# Reshaping a helical minibinder against GrpE

The starting design was a 63-residue minibinder with two helices, set against a mostly helical surface of the protein GrpE from Candidatus Peregrinibacteria. All structures and binding outcomes here are computational predictions, not laboratory measurements.

Target sequence: MTVPTPPLDIALLRAEIEKLRAEVQTFKELAARAQADLQNARARMGKEAEEMRVFAAELLIRQLLPTIDSLRRACRHLPADLQSHEWVKGVLSTEQEFLRQLKSIGCESIDAMGKSVDPLQHEVLLTVPGEEGEVIEVIEDGYLFHGKVLRPAKVKVGQGV

Starting binder: MSRRRSSSIRRRLAAIIRALLKWVDYFLYFFERHGGGNSDSIEEIRREKAQLEEILEELEREA

Predicted starting complex, target first:
Amino acid sequence: MTVPTPPLDIALLRAEIEKLRAEVQTFKELAARAQADLQNARARMGKEAEEMRVFAAELLIRQLLPTIDSLRRACRHLPADLQSHEWVKGVLSTEQEFLRQLKSIGCESIDAMGKSVDPLQHEVLLTVPGEEGEVIEVIEDGYLFHGKVLRPAKVKVGQGV
Amino acid sequence: MSRRRSSSIRRRLAAIIRALLKWVDYFLYFFERHGGGNSDSIEEIRREKAQLEEILEELEREA
Repeated sequence: MTVPTPPLDIALLRAEIEKLRAEVQTFKELAARAQADLQNARARMGKEAEEMRVFAAELLIRQLLPTIDSLRRACRHLPADLQSHEWVKGVLSTEQEFLRQLKSIGCESIDAMGKSVDPLQHEVLLTVPGEEGEVIEVIEDGYLFHGKVLRPAKVKVGQGV
Repeated sequence: MSRRRSSSIRRRLAAIIRALLKWVDYFLYFFERHGGGNSDSIEEIRREKAQLEEILEELEREA
């Protein structure tokens, strides 16, 4: 009667399985941490890139303001008989196209004409005849950038009767 | 990756300057046709146009 050779193997195999299970768990934990770190780094890089884009746009807009002001002032002072001229329609159309492009990056002109004065968005230069507390004339346009006042509009306000 | 995002913002900013230059060109052409304007103001706008053209060229140049 032969006694079976004890499997080398059952005790050693169970030990090797537990060792391998521990190694797999360690690698799973390392992989999970590495993945989380990568996701966090990507999120931070995305936020920083957006902040840089916003800042670059603000710097450019501030460089453009003198030219924008010159053109808008000139358009406001066009003689009435020229305002229906074909070329003036083209000038005003290009102005609207430009304003649409500004809006696409978060910059909007402040719509002040005919509105109630808002000290956060309007700088009152003087009062004139007109409805009390209403913007009667816009002297220099103001701008919002990502919902914040980049520059207030300079306005004339009604003094009442 | 950073370079790619910077290229996207450069394209958007270039489009804005192109729109502003189009507005400037229409305005200057109008004044040439009708001959009425403050010559100092027109010359200032021409100088501003040249500055905008330099900025646009830089923005359209790929890094």

The binder's first helix made most of the contacts. L13, I16 and I17 met the target around L60 and I105, L20 and W23 lay between the target's L71 and F98, and Y26, Y29 and F30 reached its W87 region. The second helix rested against target T67 and L71. Every mutation below was made in the binder, on the best design so far.

## 1. W23→F + A63→L

W23 touched target L71, R72, V91, T94, E95 and F98, while A63 had no lasting contact. Following these mutations, predicted binding was worse than for the starting design. No reliable pose emerged, but phenylalanine may cover too little of the surface that tryptophan spanned.

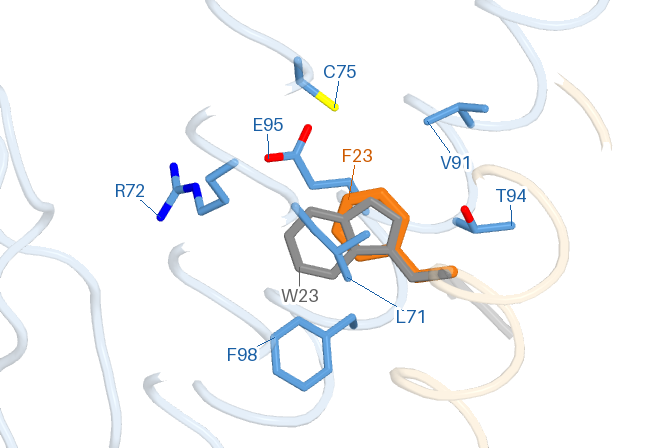
W23→F near target L71 and F98, with the old side chain in gray, the new one in orange and target residues in blue. The close-ups each come from a single predicted structure, whose polar contacts are dashed; some don't hold up in repeat predictions, and the text doesn't count them.

## 2. W23→M + F27→L

W23 and F27 shared target L71, and F27 also reached A74. In this model, the pair appeared to leave the binder much worse at binding. Its placement was uncertain. Both replacements are hydrophobic, so broad aromatic faces may matter here beyond greasiness alone.

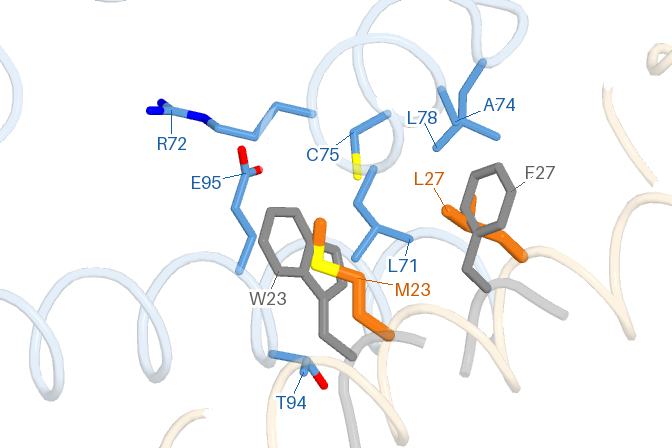
W23→M + F27→L near target L71, R72 and A74.

## 3. L20→R + K22→N + Y26→L

L20 nestled among target L64, T67, I68 and F98. K22 formed a salt bridge with target E97, and Y26 covered target G90, V91 and T94. What followed these changes was a large predicted impairment, with no dependable pose. Burying arginine's charge among nonpolar residues is a plausible cause.

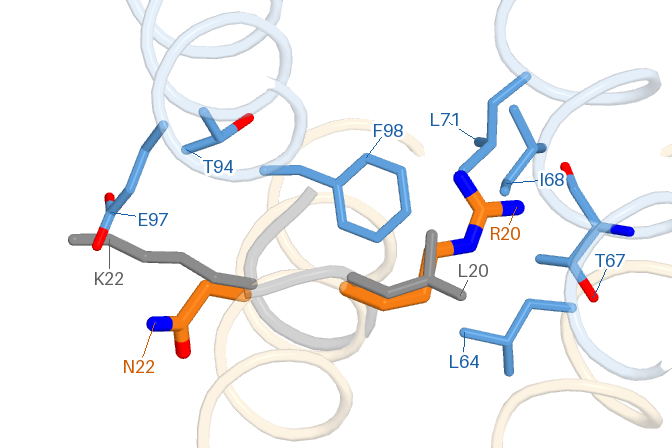
L20→R + K22→N, overlaid on the earlier design's pose, near target L64, E97 and F98.

## 4. W23→K + E48→V

W23 lay between target L71 and F98, and E48 leaned on target T67. With both mutations in place, the binder was predicted to underperform the starting design badly. It found no convincing position, perhaps because a thin, charged lysine substitutes poorly for a broad ring.

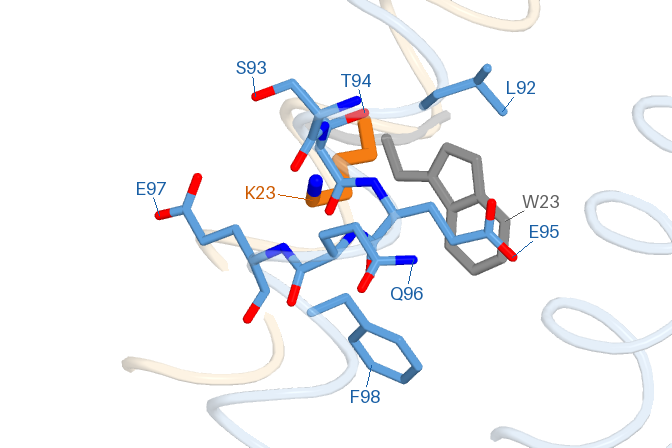
W23→K, overlaid on the earlier design's pose, near target T94, E95 and F98.

## 5. K22→N + W23→Y

K22 touched target T94 and paired with E97, next to W23's broad footprint. Following the two mutations, the target was expected to be bound less well. Y23 kept target L71, V91, T94 and E95 but lost R72 and F98, while N22 lost the salt bridge and only grazed T94. Either loss could be responsible.

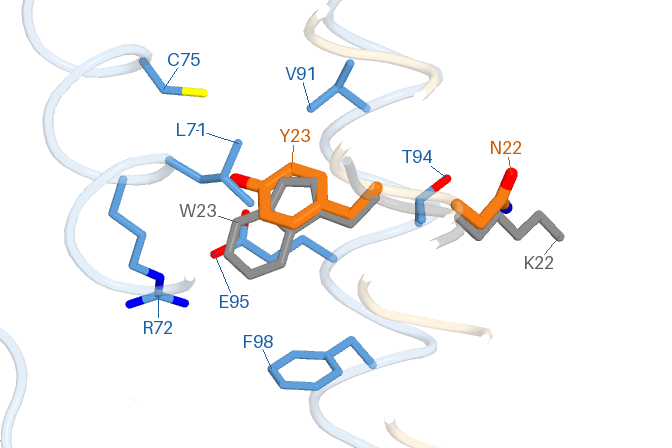
W23→Y + K22→N near target L71, T94 and F98.

## 6. W23→P + E48→T

W23 met target L71 and F98 from mid-helix, and E48 met target T67. These mutations appeared to leave the modelled binder far worse at binding, without a trustworthy pose. Proline removes the large ring and cannot donate a backbone hydrogen bond, so it may also have distorted the helix.

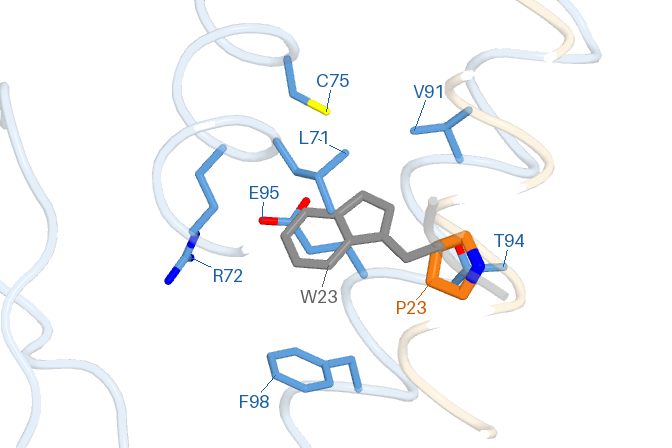
W23→P, overlaid on the earlier design's pose, near target L71 and F98.

## 7. W23→N + E48→H

This candidate also replaced W23, beside target L71, and E48, beside target T67. The predicted consequence was impaired binding. The pose was unresolved, but a small polar amide probably leaves much of tryptophan's site unfilled.

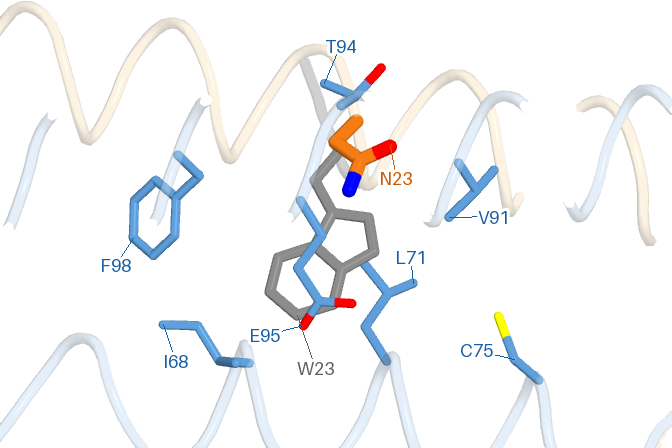
W23→N near target L71, V91 and F98.

## 8. I16→L + L20→I + Y26→N

I16 touched target F98, Q101 and I105, L20 sat by target L64 and I68, and Y26 lay over target V91. With these mutations, the binder underperformed the starting design in the predictions and had no clear placement. Swapping leucine and isoleucine preserves size but moves the branch, which might spoil a close fit.

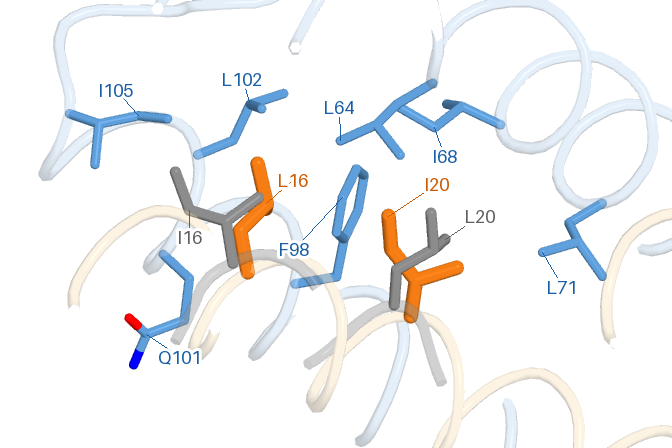
I16→L + L20→I near target L64, F98 and I105.

## 9. L20→S + R33→V

L20 filled the space by target L64, I68 and F98, whereas R33 had no persistent contact. Following this pair, computed binding was much weaker. No firm pose was available, though serine would probably leave a gap in that hydrophobic patch.

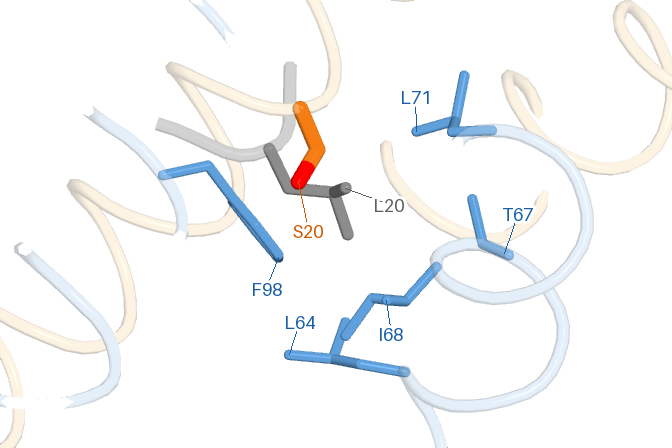
L20→S near target L64, I68 and F98.

## 10. V24→L + Y26→N

V24 touched target L71, and Y26 touched target G90, V91 and T94. In this model, the binder appeared no better or worse at binding, so the starting design stayed. L24 added target T67, while N26 kept V91 and hydrogen-bonded to T94. The tyrosine ring seemed dispensable, unless the leucine compensated.

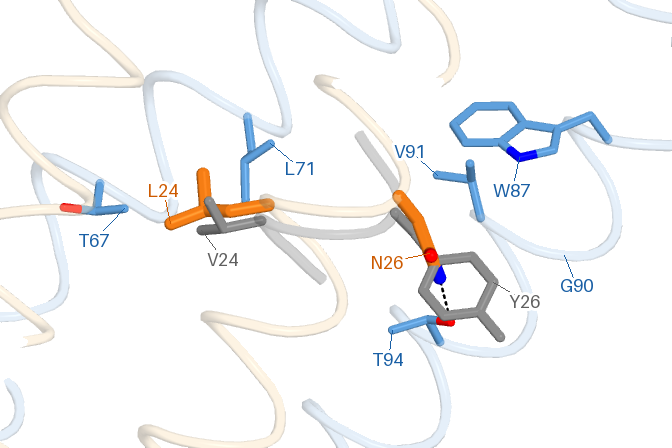
Y26→N + V24→L near target T67, L71, V91 and T94.

## 11. Y26→A + E48→N

Y26 spread over target G90, V91 and T94, and E48 lay against target T67. What followed was a large enhancement in predicted binding, making this the best design so far.

A26 retained only target V91, N48 still met T67, and binder K22 eased away from target T94. The contacts do not explain the gain. Less bulk at 26 may let the helix settle, or a neutral amide at 48 may suit the threonine better; neither mutation was tested alone.

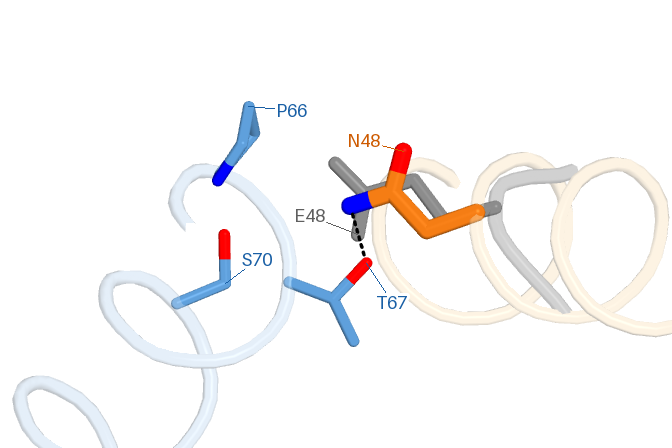
E48→N near target P66, T67 and S70.

## 12. V24→I + F30→K + L52→I

V24 touched target L71, L52 touched T67, and F30 now sat among target L78, L82, W87 and V88. With these mutations, the binder roughly matched candidate 11 in predicted binding and was not kept. I24 added target T67, I52 retained it, and K30 lay along W87 and V91. Lysine's long carbon chain may partly stand in for the ring.

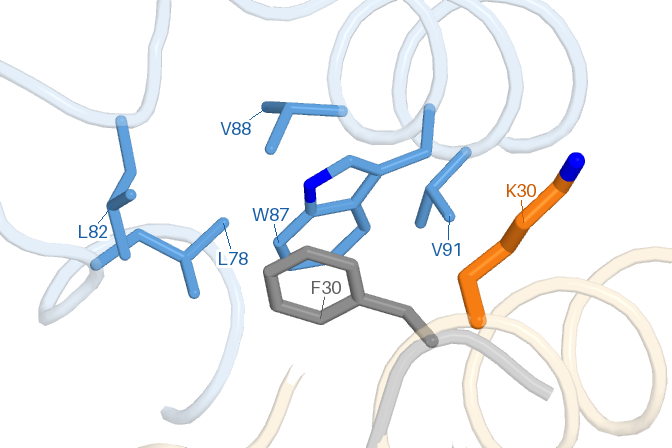
F30→K near target L82, W87 and V91.

## 13. K22→I + F30→T + I45→G

K22 only brushed target T94, F30 occupied the cluster around target W87, and I45 met target S70 and L71. Following these mutations, the target was predicted to be bound far less well. I22 touched T94, but T30 kept only W87 and G45 lost contact. The lost packing probably hurt, and glycine may have loosened the second helix.

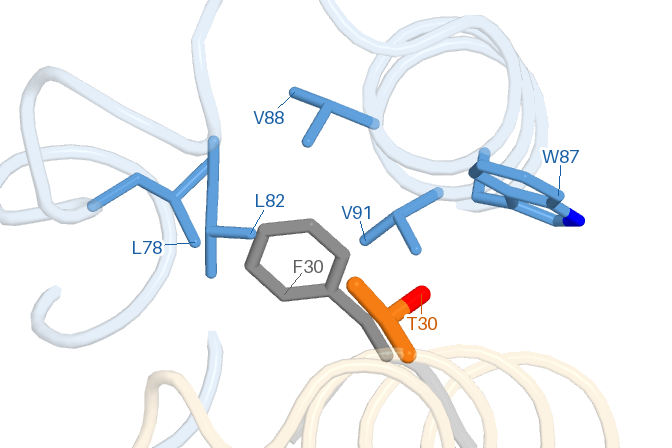
F30→T near target L78, L82 and W87.

## 14. M1→Y + L13→W + L20→W

M1 touched target A49, L13 touched A57 and L60, and L20 sat by target L64 and F98. The modelled binder appeared much worse at binding and could not be placed with confidence. Tryptophan may simply be too bulky at 13, at 20 or at both.

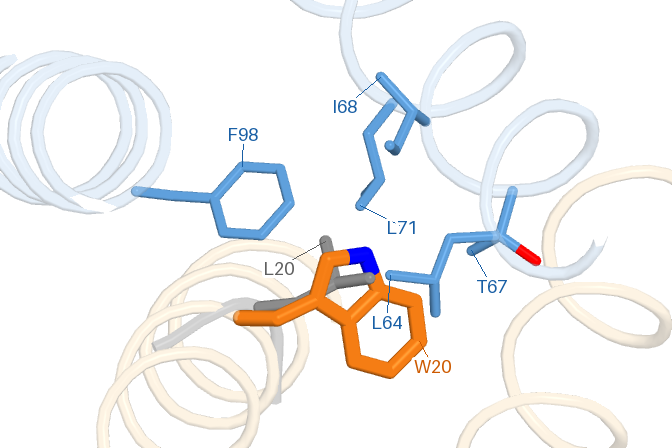
L20→W near target L64, I68 and F98.

## 15. H34→M + L52→V

H34 hydrogen-bonded to target H85 and touched W87, while L52 met target T67. The computed effect of these changes was weaker binding. M34 traded its old partners for target L82, and V52 added L64. Losing the hydrogen bond is a likely cost, since methionine cannot readily replace it.

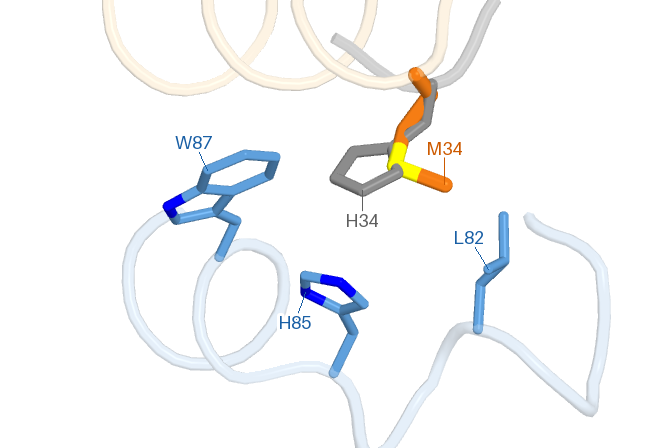
H34→M near target L82, H85 and W87.

## 16. R5→V + E44→L + I45→L

R5 sat against the like-charged target R53, E44 hydrogen-bonded to target S70, and I45 touched S70 and L71. With these mutations, the binder was predicted to fall far short of candidate 11. V5 lost contact, L44 merely skimmed S70, and L45 kept only L71. Weaker engagement around the target's serine may have outweighed any relief from charge repulsion.

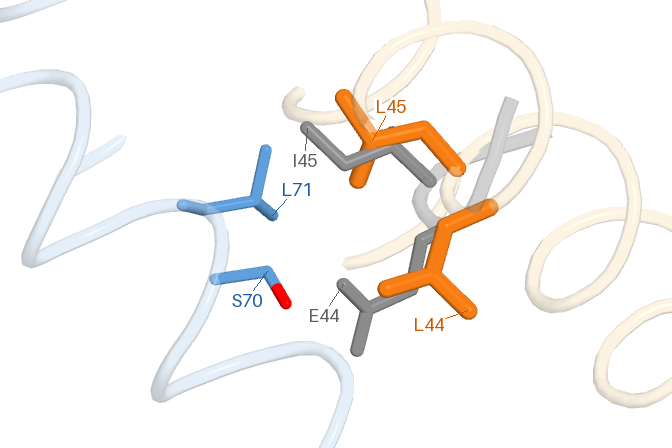
I45→L + E44→L near target S70 and L71.

## 17. I16→V + I17→V

I16 touched target F98, Q101 and I105, and I17 touched target L60. Following these mutations, predicted binding improved, and this became the best design so far. V16 exchanged target F98 for L102, V17 added L64, and binder A19 reached target Q101. Valine keeps isoleucine's branching with one carbon fewer, which may have let the helix sit closer.

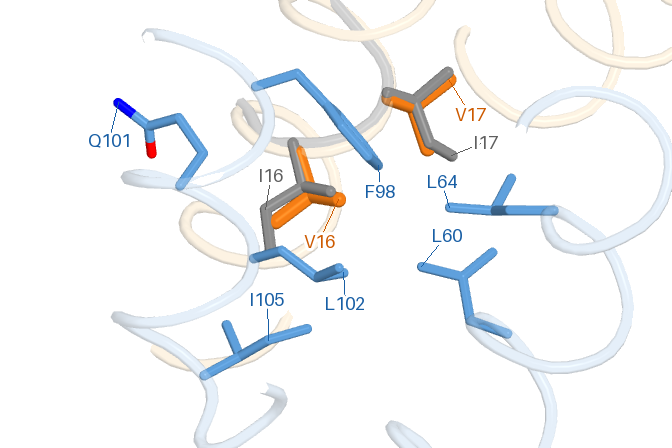
I16→V + I17→V near target L60, L64, L102 and I105.

## 18. L20→R + F27→D + Y29→L

L20 lay by target L64 and F98, F27 touched target L71, A74 and V91, and Y29 touched target W87. In this model, the binder appeared far worse at binding than candidate 17. No credible pose resulted, plausibly because two charges faced largely nonpolar surfaces.

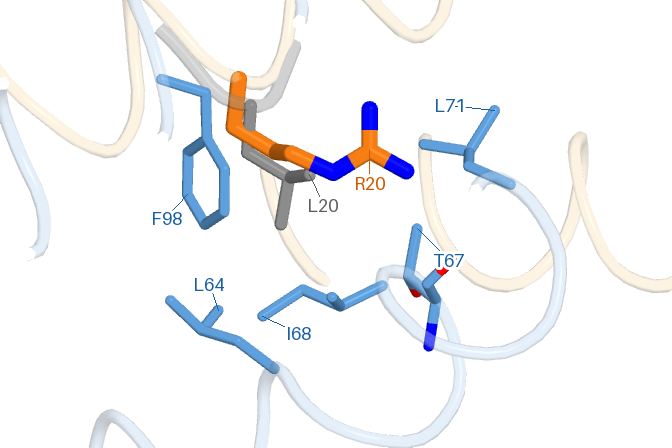
L20→R, overlaid on the earlier design's pose, near target L64, I68 and F98.

## 19. L13→H + E44→R + L52→V

L13 touched target A57 and L60, E44 hydrogen-bonded to target S70, and L52 touched target T67. What followed was enhanced predicted binding, and the mutations were kept.

H13 added target A56 and V52 added L64. Binder N48 traded a hydrogen bond with target T67 for bonds to S70 and the P66 backbone. R44 lost the serine bond and approached the like-charged target R73, so the gain may have come despite it. L52→V also appeared in candidate 15, so it was no guarantee of improvement.

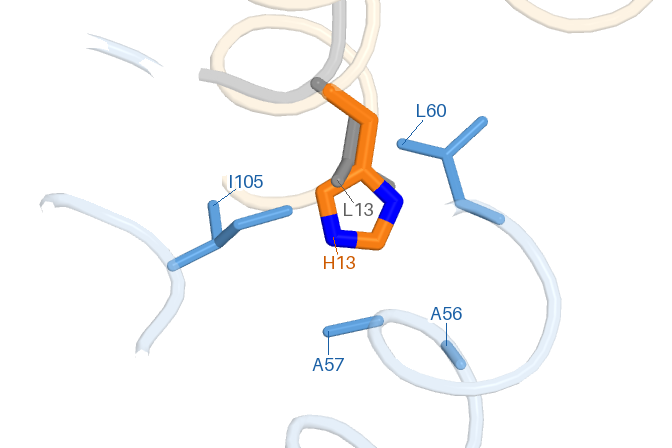
L13→H near target A56, A57 and L60.

## What the predictions favor against GrpE

Candidate 19 was the overall best, with a confidently modelled interface and far better predicted binding than the start. It carried L13→H + I16→V + I17→V + Y26→A + E44→R + E48→N + L52→V.

Final binder: MSRRRSSSIRRRHAAVVRALLKWVDAFLYFFERHGGGNSDSIERIRRNKAQVEEILEELEREA

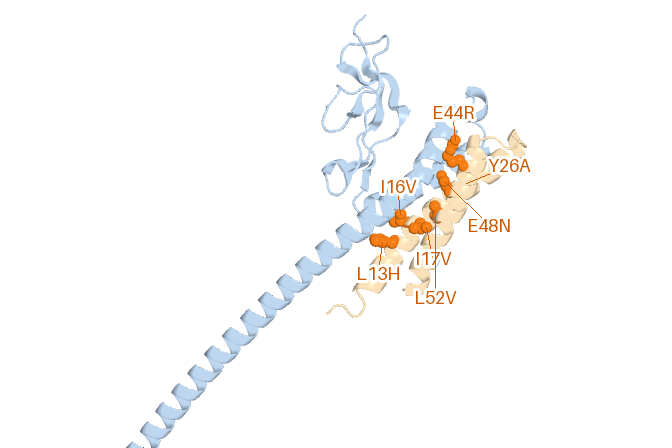
The final complex, with the target in pale blue, the binder in pale orange and side chains that differ from the start as orange spheres.

The predictions favored a hydrophobic center on the binder's first helix: leucine at 20 against target L64, I68 and F98, tryptophan at 23 between target L71 and F98, and phenylalanine at 27 against target L71. Every candidate that replaced one of these fared worse, though always alongside other mutations.

Around that center, they favored compact side chains, with valine at binder positions 16, 17 and 52 and alanine at 26. Histidine suited 13, and asparagine at 48 offered hydrogen bonds near target S70. Position 30 seemed to need enough reach to lie along target W87, with either phenylalanine or lysine, and H34 and I45 appeared worth keeping. The changes to avoid were charges in the center, a smaller residue at 23, tryptophan crowded in at 13 and 20, and proline or glycine within the contacting helices.